Reshaping a nanobody against a DnaJ J domain

The starting design was a 124-residue nanobody, modelled with all three of its CDR loops resting against a small helical target, the J domain of chaperone protein DnaJ 1 from Synechocystis sp. Every structure here was predicted, and each edit's effect was inferred from computation, not measured. Residues are numbered sequentially along each chain, without an antibody numbering scheme.

The target sequence: DYYQTLGVTRDADKDEIKRAYRRLARKYHPDVNKEPGAEEKFKEINRAYEVLSEPEIRQRYDQFG

The starting nanobody: QVQLQESGGGLVQAGGSLRLSCTVSGRTGPNYALGWFRQAAGKGREFVAAMAWLLDITYHTDSVKGRFTISKDSAKNTMYLQMNSLKPEDTAVYYCAHARSILSPRSESAYDNWGQGTQVTVSS

The predicted pose of the binder on its target:
Amino acid sequence: DYYQTLGVTRDADKDEIKRAYRRLARKYHPDVNKEPGAEEKFKEINRAYEVLSEPEIRQRYDQFG
Amino acid sequence: QVQLQESGGGLVQAGGSLRLSCTVSGRTGPNYALGWFRQAAGKGREFVAAMAWLLDITYHTDSVKGRFTISKDSAKNTMYLQMNSLKPEDTAVYYCAHARSILSPRSESAYDNWGQGTQVTVSS
Repeated sequence: DYYQTLGVTRDADKDEIKRAYRRLARKYHPDVNKEPGAEEKFKEINRAYEVLSEPEIRQRYDQFG
Repeated sequence: QVQLQESGGGLVQAGGSLRLSCTVSGRTGPNYALGWFRQAAGKGREFVAAMAWLLDITYHTDSVKGRFTISKDSAKNTMYLQMNSLKPEDTAVYYCAHARSILSPRSESAYDNWGQGTQVTVSS
């Protein structure tokens, strides 16, 4: 669930999604976070933002998951 | 469609400075990287520097660290490469490139759209 990945609710607006993404992406960026699993978490966070940041793509995701 | 236009190349003496510009337009996507690559005559293209646009995270290859600085002007959709302490080994065609993903910013294969390049020549 991409909303869960970003830690936002399904009714989050565009600005909330962007703020959550920026916070998480900087936290898990592979140049600063060397913990096991950080790179995979970073990839998950980026995939979630790619879907939720574009209104048409987000709408399709909400309909069809 | 993404369009990239480089400018600022030229001839400069060793030890000198030059600033390259790359203006991006079109459908960039929400979270993209812009990169600088260079290609010396008879060689492959190599990574120089990149920026993850939304995050303001920058990357440099080791040989230019401390000499080259990447920056942006968001209002103009323009990335800059400030090149100081230039060496003859920096002579190359410099390309600006765009990638829709920030996951592999140092990798040439991550970049799908390329400018036509601008020549930088450093004389000794």

In CDR1, the binder's Pro30 lay against the target's Glu54, while Asn31 hydrogen-bonded to the target's Tyr21 and Asn46 and touched Tyr49. In CDR2, Leu54 and Leu55 covered the target helix running from Lys18 to Arg26, and Ile57 and Tyr59 met the target's His29 in the loop beyond. From CDR3, Ile102 and Leu103 leaned on the target's Phe42, and Arg106 formed a salt bridge with its Asp31. This design was our first template, meaning the best design so far, from which a mutant was made and against which it was judged. Edits always refer to the binder.

We begin in CDR3 with Ile102Tyr, for which computed binding went down. Isoleucine had offered a compact, nonpolar surface to the target's Phe42. Tyrosine is longer and ends in a hydroxyl, and perhaps this template could not accommodate it. The mutant had no reliable placement on the target, so its contacts could not settle the matter.

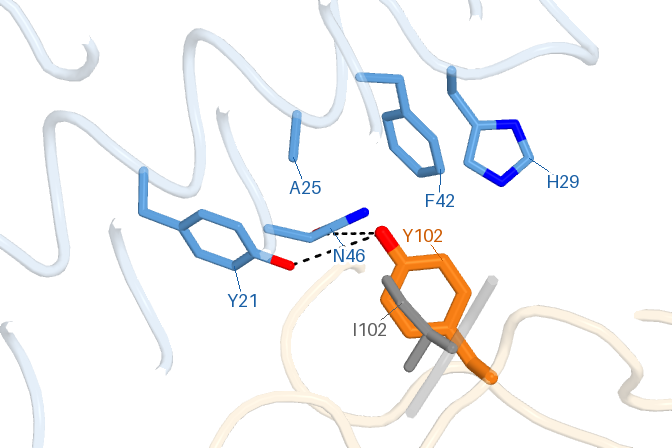
Ile102Tyr near the target's Tyr21, His29 and Phe42, with the old side chain in gray, the new one in orange and target residues in blue. Only one of the repeated predictions is pictured each time, with dashes for its possible hydrogen bonds; some don't hold up in repeat predictions, and the text doesn't count them.

The next mutant combined Leu54Thr, Leu55Asp, Tyr59Thr and Leu103Asp, and it lowered computed binding. The three leucines had covered target residues including Tyr21, Ala25 and Phe42, and Tyr59 had hydrogen-bonded to the target's His29. No dependable complex emerged. Exchanging so much hydrophobic surface for small polar or charged groups was a plausible cause, though no single edit could be blamed.

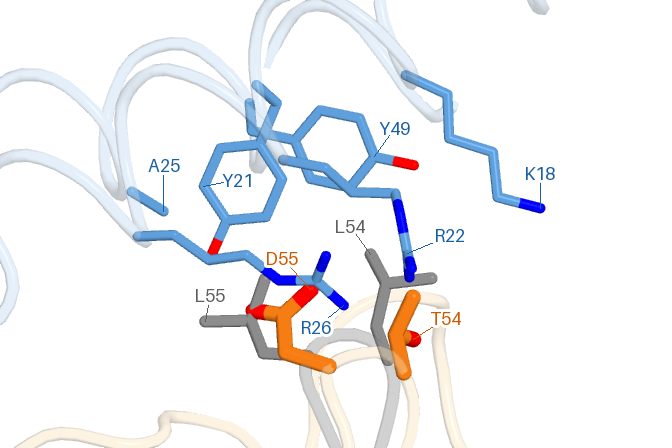
Leu55Asp and Leu54Thr laid onto the template's pose, beside the target's Tyr21, Arg22, Ala25 and Tyr49.

With Pro30Ala, Ala52Ser and Ile102Ala together, computed binding fell. Pro30 had touched the target's Glu54 and Ile102 its Phe42, while Ala52 had no consistent partner. Alanine at 102 would leave little to cover an aromatic ring, but the mutant's position was uncertain and the three effects could not be separated.

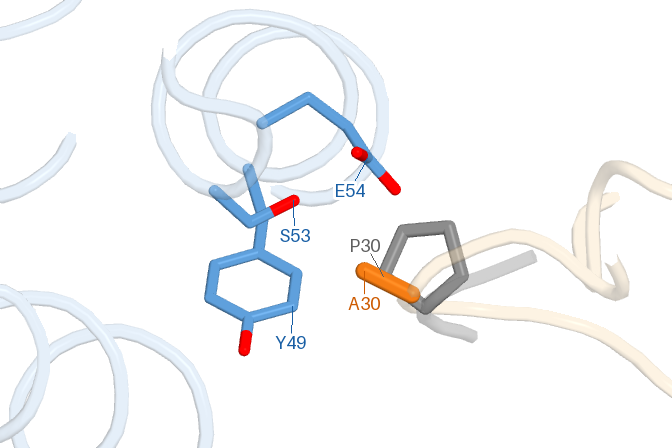
Pro30Ala beside the target's Tyr49, Ser53 and Glu54.

Asn31Ile, on its own in CDR1, sent computed binding down. The asparagine amide had made hydrogen bonds to the target's Tyr21 and Asn46, which a hydrocarbon side chain cannot do. In this template that loss may have gone uncompensated, although the prediction gave no trustworthy arrangement to inspect.

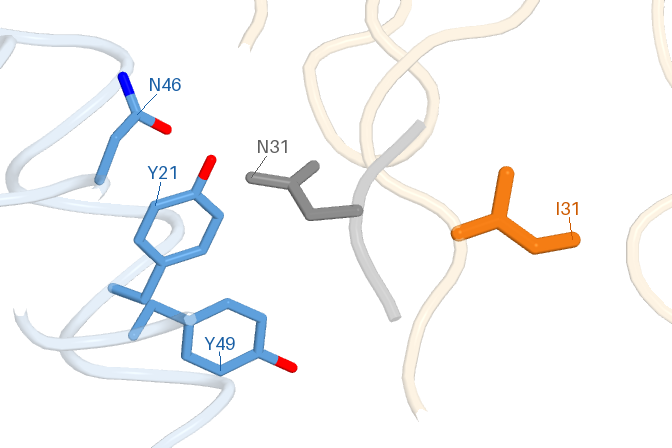
Asn31Ile among the target's Tyr21, Asn46 and Tyr49.

Then came Thr28Ile, Pro30Ala, Asn31Ile and Asp56Glu in one mutant, and computed binding went up. Ile31 now nestled among the target's Tyr21, Asn46, Tyr49 and Glu50, and Ala30 lay against Tyr49 where proline had met Glu54. Residue 28 still had no steady partner, and Glu56 only grazed the target's Arg22 and Arg26. Elsewhere, the binder's Tyr59 shifted from the target's His29 to a hydrogen bond with Asp31, and Leu103 picked up the target's Pro30.

Notice that Asn31Ile had lowered computed binding when alone. One possibility is that removing the neighboring proline let CDR1 seat the isoleucine against the tyrosine rings, but no mutant isolated that pairing. All four edits were carried into the new template.

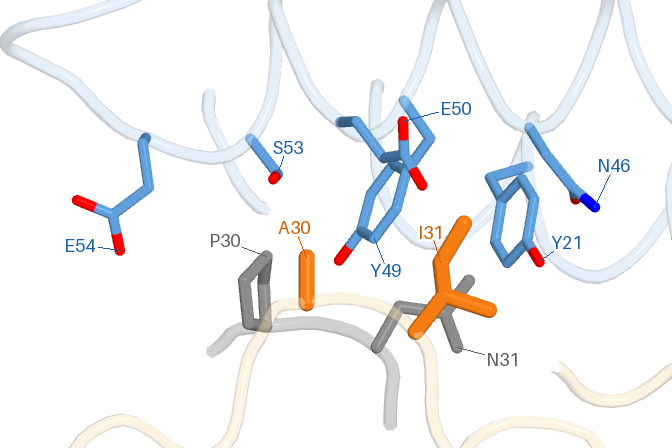
Asn31Ile and Pro30Ala with the target's Tyr21, Asn46, Tyr49, Glu50 and Glu54.

On that template, Ile31Val, Leu54Arg, Leu55Ile and Tyr59Arg brought computed binding down sharply. Residues 31 and 54 had shared the target's Tyr21 and Tyr49, Leu55 had lain along Arg22, Ala25 and Arg26, and Tyr59 had engaged Asp31. The mutant could not be placed with any certainty. An arginine at 54 would bring positive charge to an already basic helix, which made it one suspect among the four.

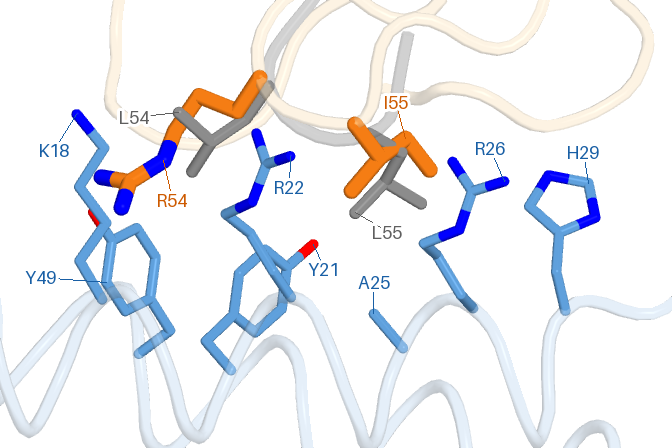
Leu55Ile and Leu54Arg laid onto the template's pose, near the target's Lys18, Tyr21, Arg22 and Arg26.

The single edit Leu54Phe caused a large drop in computed binding. Leucine had fitted against the target's Tyr21 and Tyr49, with its backbone hydrogen-bonded to Arg22, and the mutant had no convincing placement. Since phenylalanine is also hydrophobic, the likelier problem was shape, with a broad, rigid ring in a spot suited to a smaller branched chain.

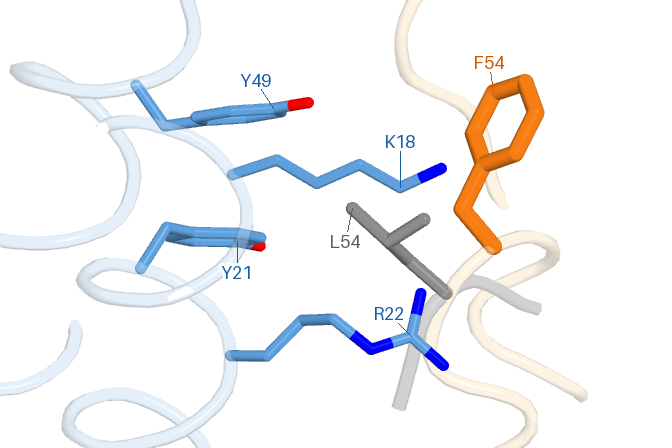
Leu54Phe beside the target's Lys18, Tyr21, Arg22 and Tyr49.

Back in CDR3, Leu103Val raised computed binding. Valine touched the target's Pro30 and Phe42, just as leucine had, so the contacts did not explain the gain. They did show that a shorter nonpolar side chain could reach both rings. Val103 joined the template.

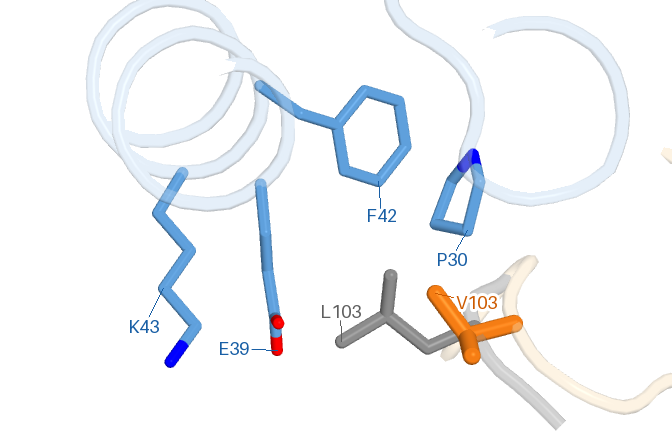
Leu103Val near the target's Pro30, Phe42 and Lys43.

Ile102Tyr was then tried on this updated template, and computed binding fell steeply. Here Ile102 had rested on the target's His29 and Phe42, with a backbone hydrogen bond to His29. The tyrosine mutant lacked a well-defined position, which suggested that the ring could not simply take over the isoleucine's seat with everything else unchanged.

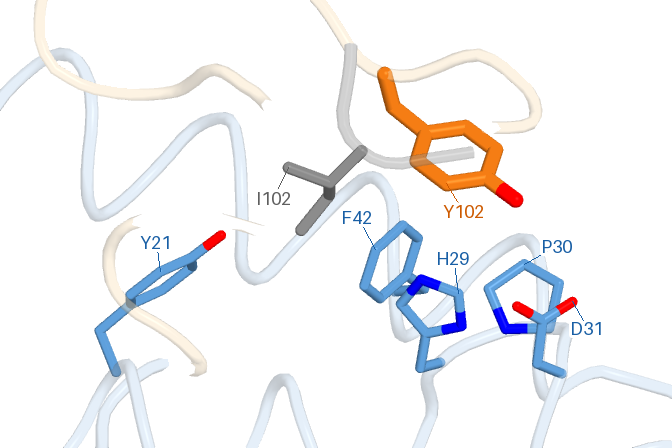
Ile102Tyr laid onto the template's pose, near the target's His29, Pro30 and Phe42.

For Leu54Asp, computed binding went down by a wide margin. The nanobody adopted a different pose, in which Asp54 formed a salt bridge with the target's Lys18, while the leucine's contacts with Tyr21 and Tyr49 and its backbone bond to Arg22 were gone. An acid beside a basic helix can look attractive, but an exposed ion pair was apparently a poor trade for covering the tyrosines.

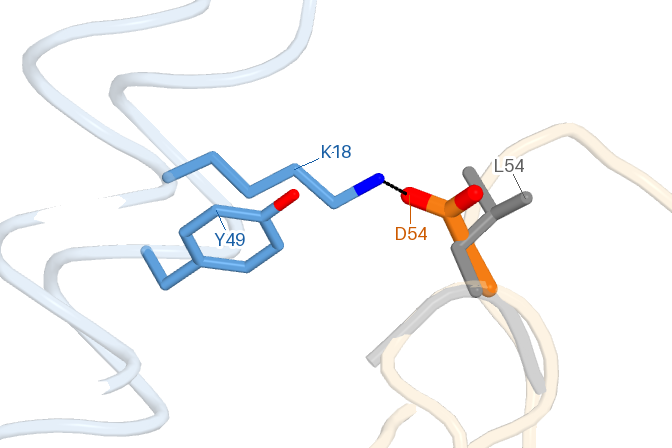
Leu54Asp with the target's Lys18 and Tyr49, the old binder laid onto the new pose.

At the same position, Leu54Trp left computed binding far below the template's. No credible complex replaced the one in which leucine met the target's Tyr21 and Tyr49. Taken with phenylalanine, the result suggested that this site had little room for an aromatic ring.

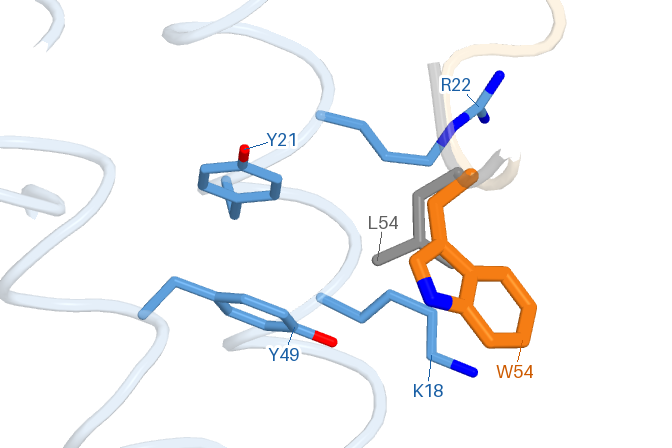
Leu54Trp laid onto the template's pose, among the target's Lys18, Tyr21, Arg22 and Tyr49.

One residue along, Leu55Tyr drove computed binding down heavily. Leu55 had lain against the target's Tyr21, Ala25 and Arg26, with a backbone hydrogen bond to Arg26. A small alanine on a helix leaves a shallow nonpolar hollow, which leucine may fill better than a long, flat tyrosine. That remained an inference, because the mutant's placement was unreliable.

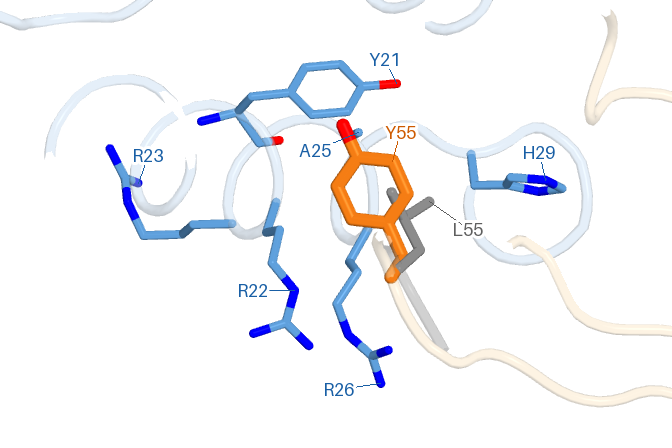
Leu55Tyr laid onto the template's pose, near the target's Tyr21, Ala25 and Arg26.

With Val103Tyr, computed binding stayed about level. The tyrosine kept the target's Phe42, gave up Pro30, reached Lys43 and hydrogen-bonded to Asn46. Meanwhile the binder's Tyr59 switched its hydrogen bond from the target's Asp31 to His29, and Ile102 lost its backbone bond to His29. Gains and losses seemed to cancel, so this position had room for a ring without profiting from it. The template kept valine.

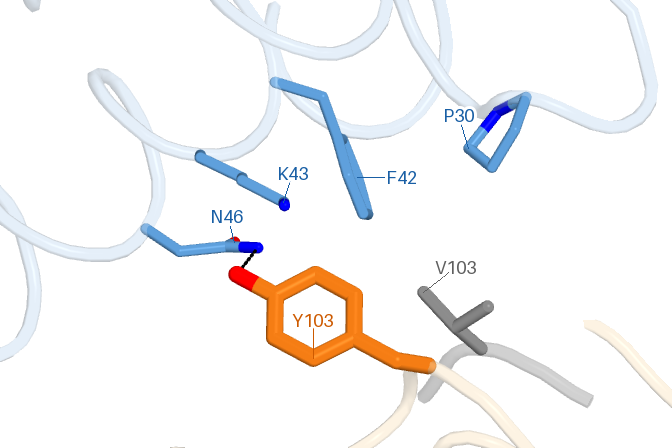
Val103Tyr with the target's Pro30, Phe42, Lys43 and Asn46.

Leu55Glu took computed binding a long way down. The glutamate touched and hydrogen-bonded to the target's Tyr21 and kept the backbone bond to Arg26, and the binder's Leu54 gained a contact with Lys18. However, the side chain no longer covered the target's Ala25 and Arg26, and it made no salt bridge with the nearby arginines. Nonpolar coverage probably mattered more here than an added hydrogen bond.

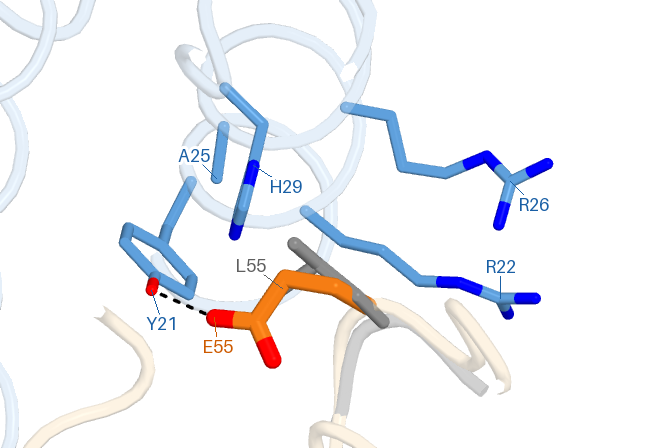
Leu55Glu beside the target's Tyr21, Arg22, Ala25 and Arg26.

Also in CDR2, Ile57Leu moved computed binding up. Both isomers rested against the target's His29, so no new partner accounted for the change. Leucine branches farther from the backbone and may have met the histidine ring more comfortably. This edit was carried forward.

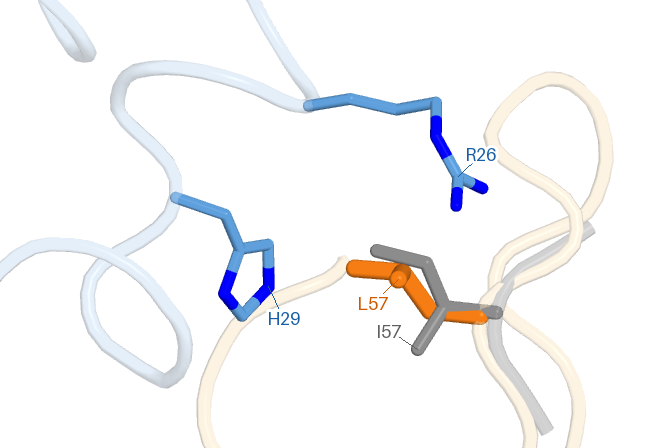
Ile57Leu near the target's Arg26 and His29.

When Ala52Asp, Ile102Tyr and Val103Ser were combined, computed binding dropped substantially. Tyr102 retained the target's Phe42 but lost the isoleucine's hold on His29. Ser103 kept neither of valine's contacts, the target's Pro30 and Phe42, and residue 52 remained without a steady partner. The binder's Leu55 also slid from the target's Tyr21 and Arg26 toward Arg22. A thinner CDR3 interface could explain the decline, though the share of each edit was unknown.

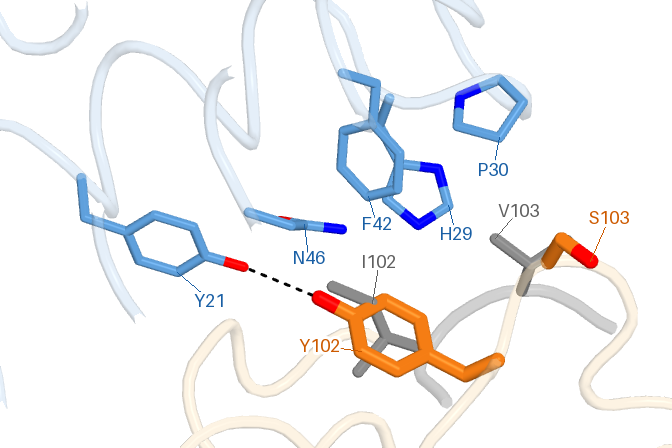
Ile102Tyr and Val103Ser with the target's His29, Pro30, Phe42 and Asn46.

Another combination, Leu54Val, Ile102Tyr and Ser104Ile, lifted computed binding. Val54 preserved leucine's contacts with the target's Lys18, Tyr21 and Tyr49, and the backbone bond to Arg22. Tyr102 left the target's His29, lay along Phe42, Asn46 and Glu50, and hydrogen-bonded to Glu50. Residue 104 made no lasting contact before or after. The binder's Glu56 gained a salt bridge with the target's Arg22, although framework Lys72 also came near that like charge. Leu55 traded side-chain contact with the target's Arg26 for Arg22, and Tyr59 let go of Asp31.

Every earlier mutant carrying Tyr102 had lowered computed binding, so its value seemed to depend on its surroundings. The smaller valine or the altered CDR3 may have let it reach the target's Glu50, but credit belonged to the set. All three edits entered the template.

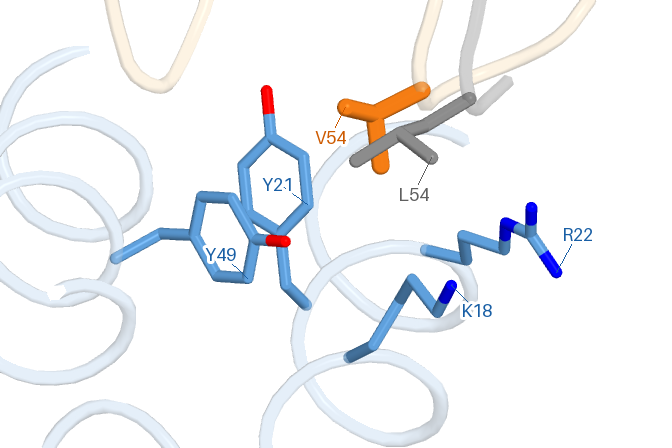
Leu54Val among the target's Lys18, Tyr21, Arg22 and Tyr49.

Returning to CDR1, Ile31Ser cut computed binding severely. Isoleucine had spanned the target's Tyr21, Asn46, Tyr49 and Glu50, whereas serine only brushed Tyr21. It was presumably too short to supply either the isoleucine's nonpolar surface or the original asparagine's hydrogen bonds, and the template stayed unchanged.

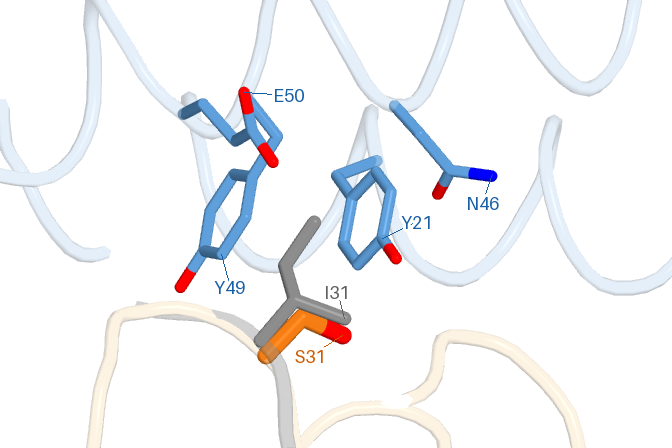
Ile31Ser with the target's Tyr21, Asn46, Tyr49 and Glu50.

The best design overall was therefore the template carrying Thr28Ile, Pro30Ala, Asn31Ile, Leu54Val, Asp56Glu, Ile57Leu, Ile102Tyr, Leu103Val and Ser104Ile. Its computed binding was far above the starting design's, and its interface was predicted with confidence.

Its sequence: QVQLQESGGGLVQAGGSLRLSCTVSGRIGAIYALGWFRQAAGKGREFVAAMAWVLELTYHTDSVKGRFTISKDSAKNTMYLQMNSLKPEDTAVYYCAHARSYVIPRSESAYDNWGQGTQVTVSS

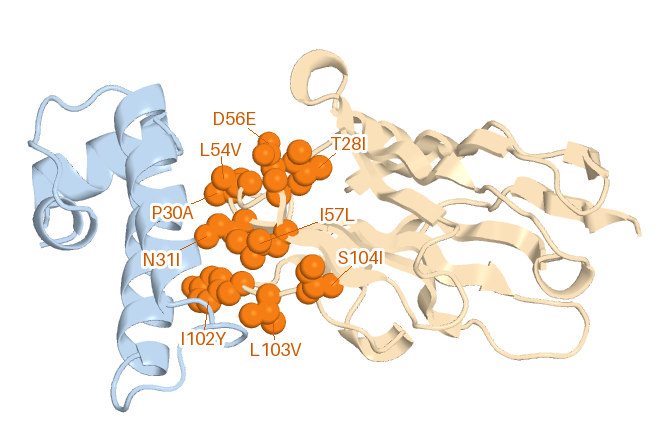
The whole final complex, with the target in pale blue, the binder in pale orange and side chains that differ from the start as orange spheres.

So what did this target want from a binder? The predictions favored compact aliphatic side chains around the target's Tyr21, Ala25 and Tyr49: isoleucine at binder position 31, valine or leucine at 54, and leucine at 55, with the backbone at 54 and 55 hydrogen-bonded to the target's Arg22 and Arg26. They favored leucine at 57 against the target's His29, and valine at 103 against its Pro30 and Phe42, where tyrosine did about as well. Around these contacts, the best design placed Ala30 by the target's Tyr49 and Glu54, Glu56 by Arg22, and Tyr102 between Phe42 and Glu50, though none of these was shown to help alone.

The predictions argued against aromatic rings or acids at 54 and 55, despite the basic helix opposite, and against shrinking 31 to serine. They also counselled care with Ile31 and Tyr102, since each lowered computed binding when introduced alone and was favored only in the company of other edits.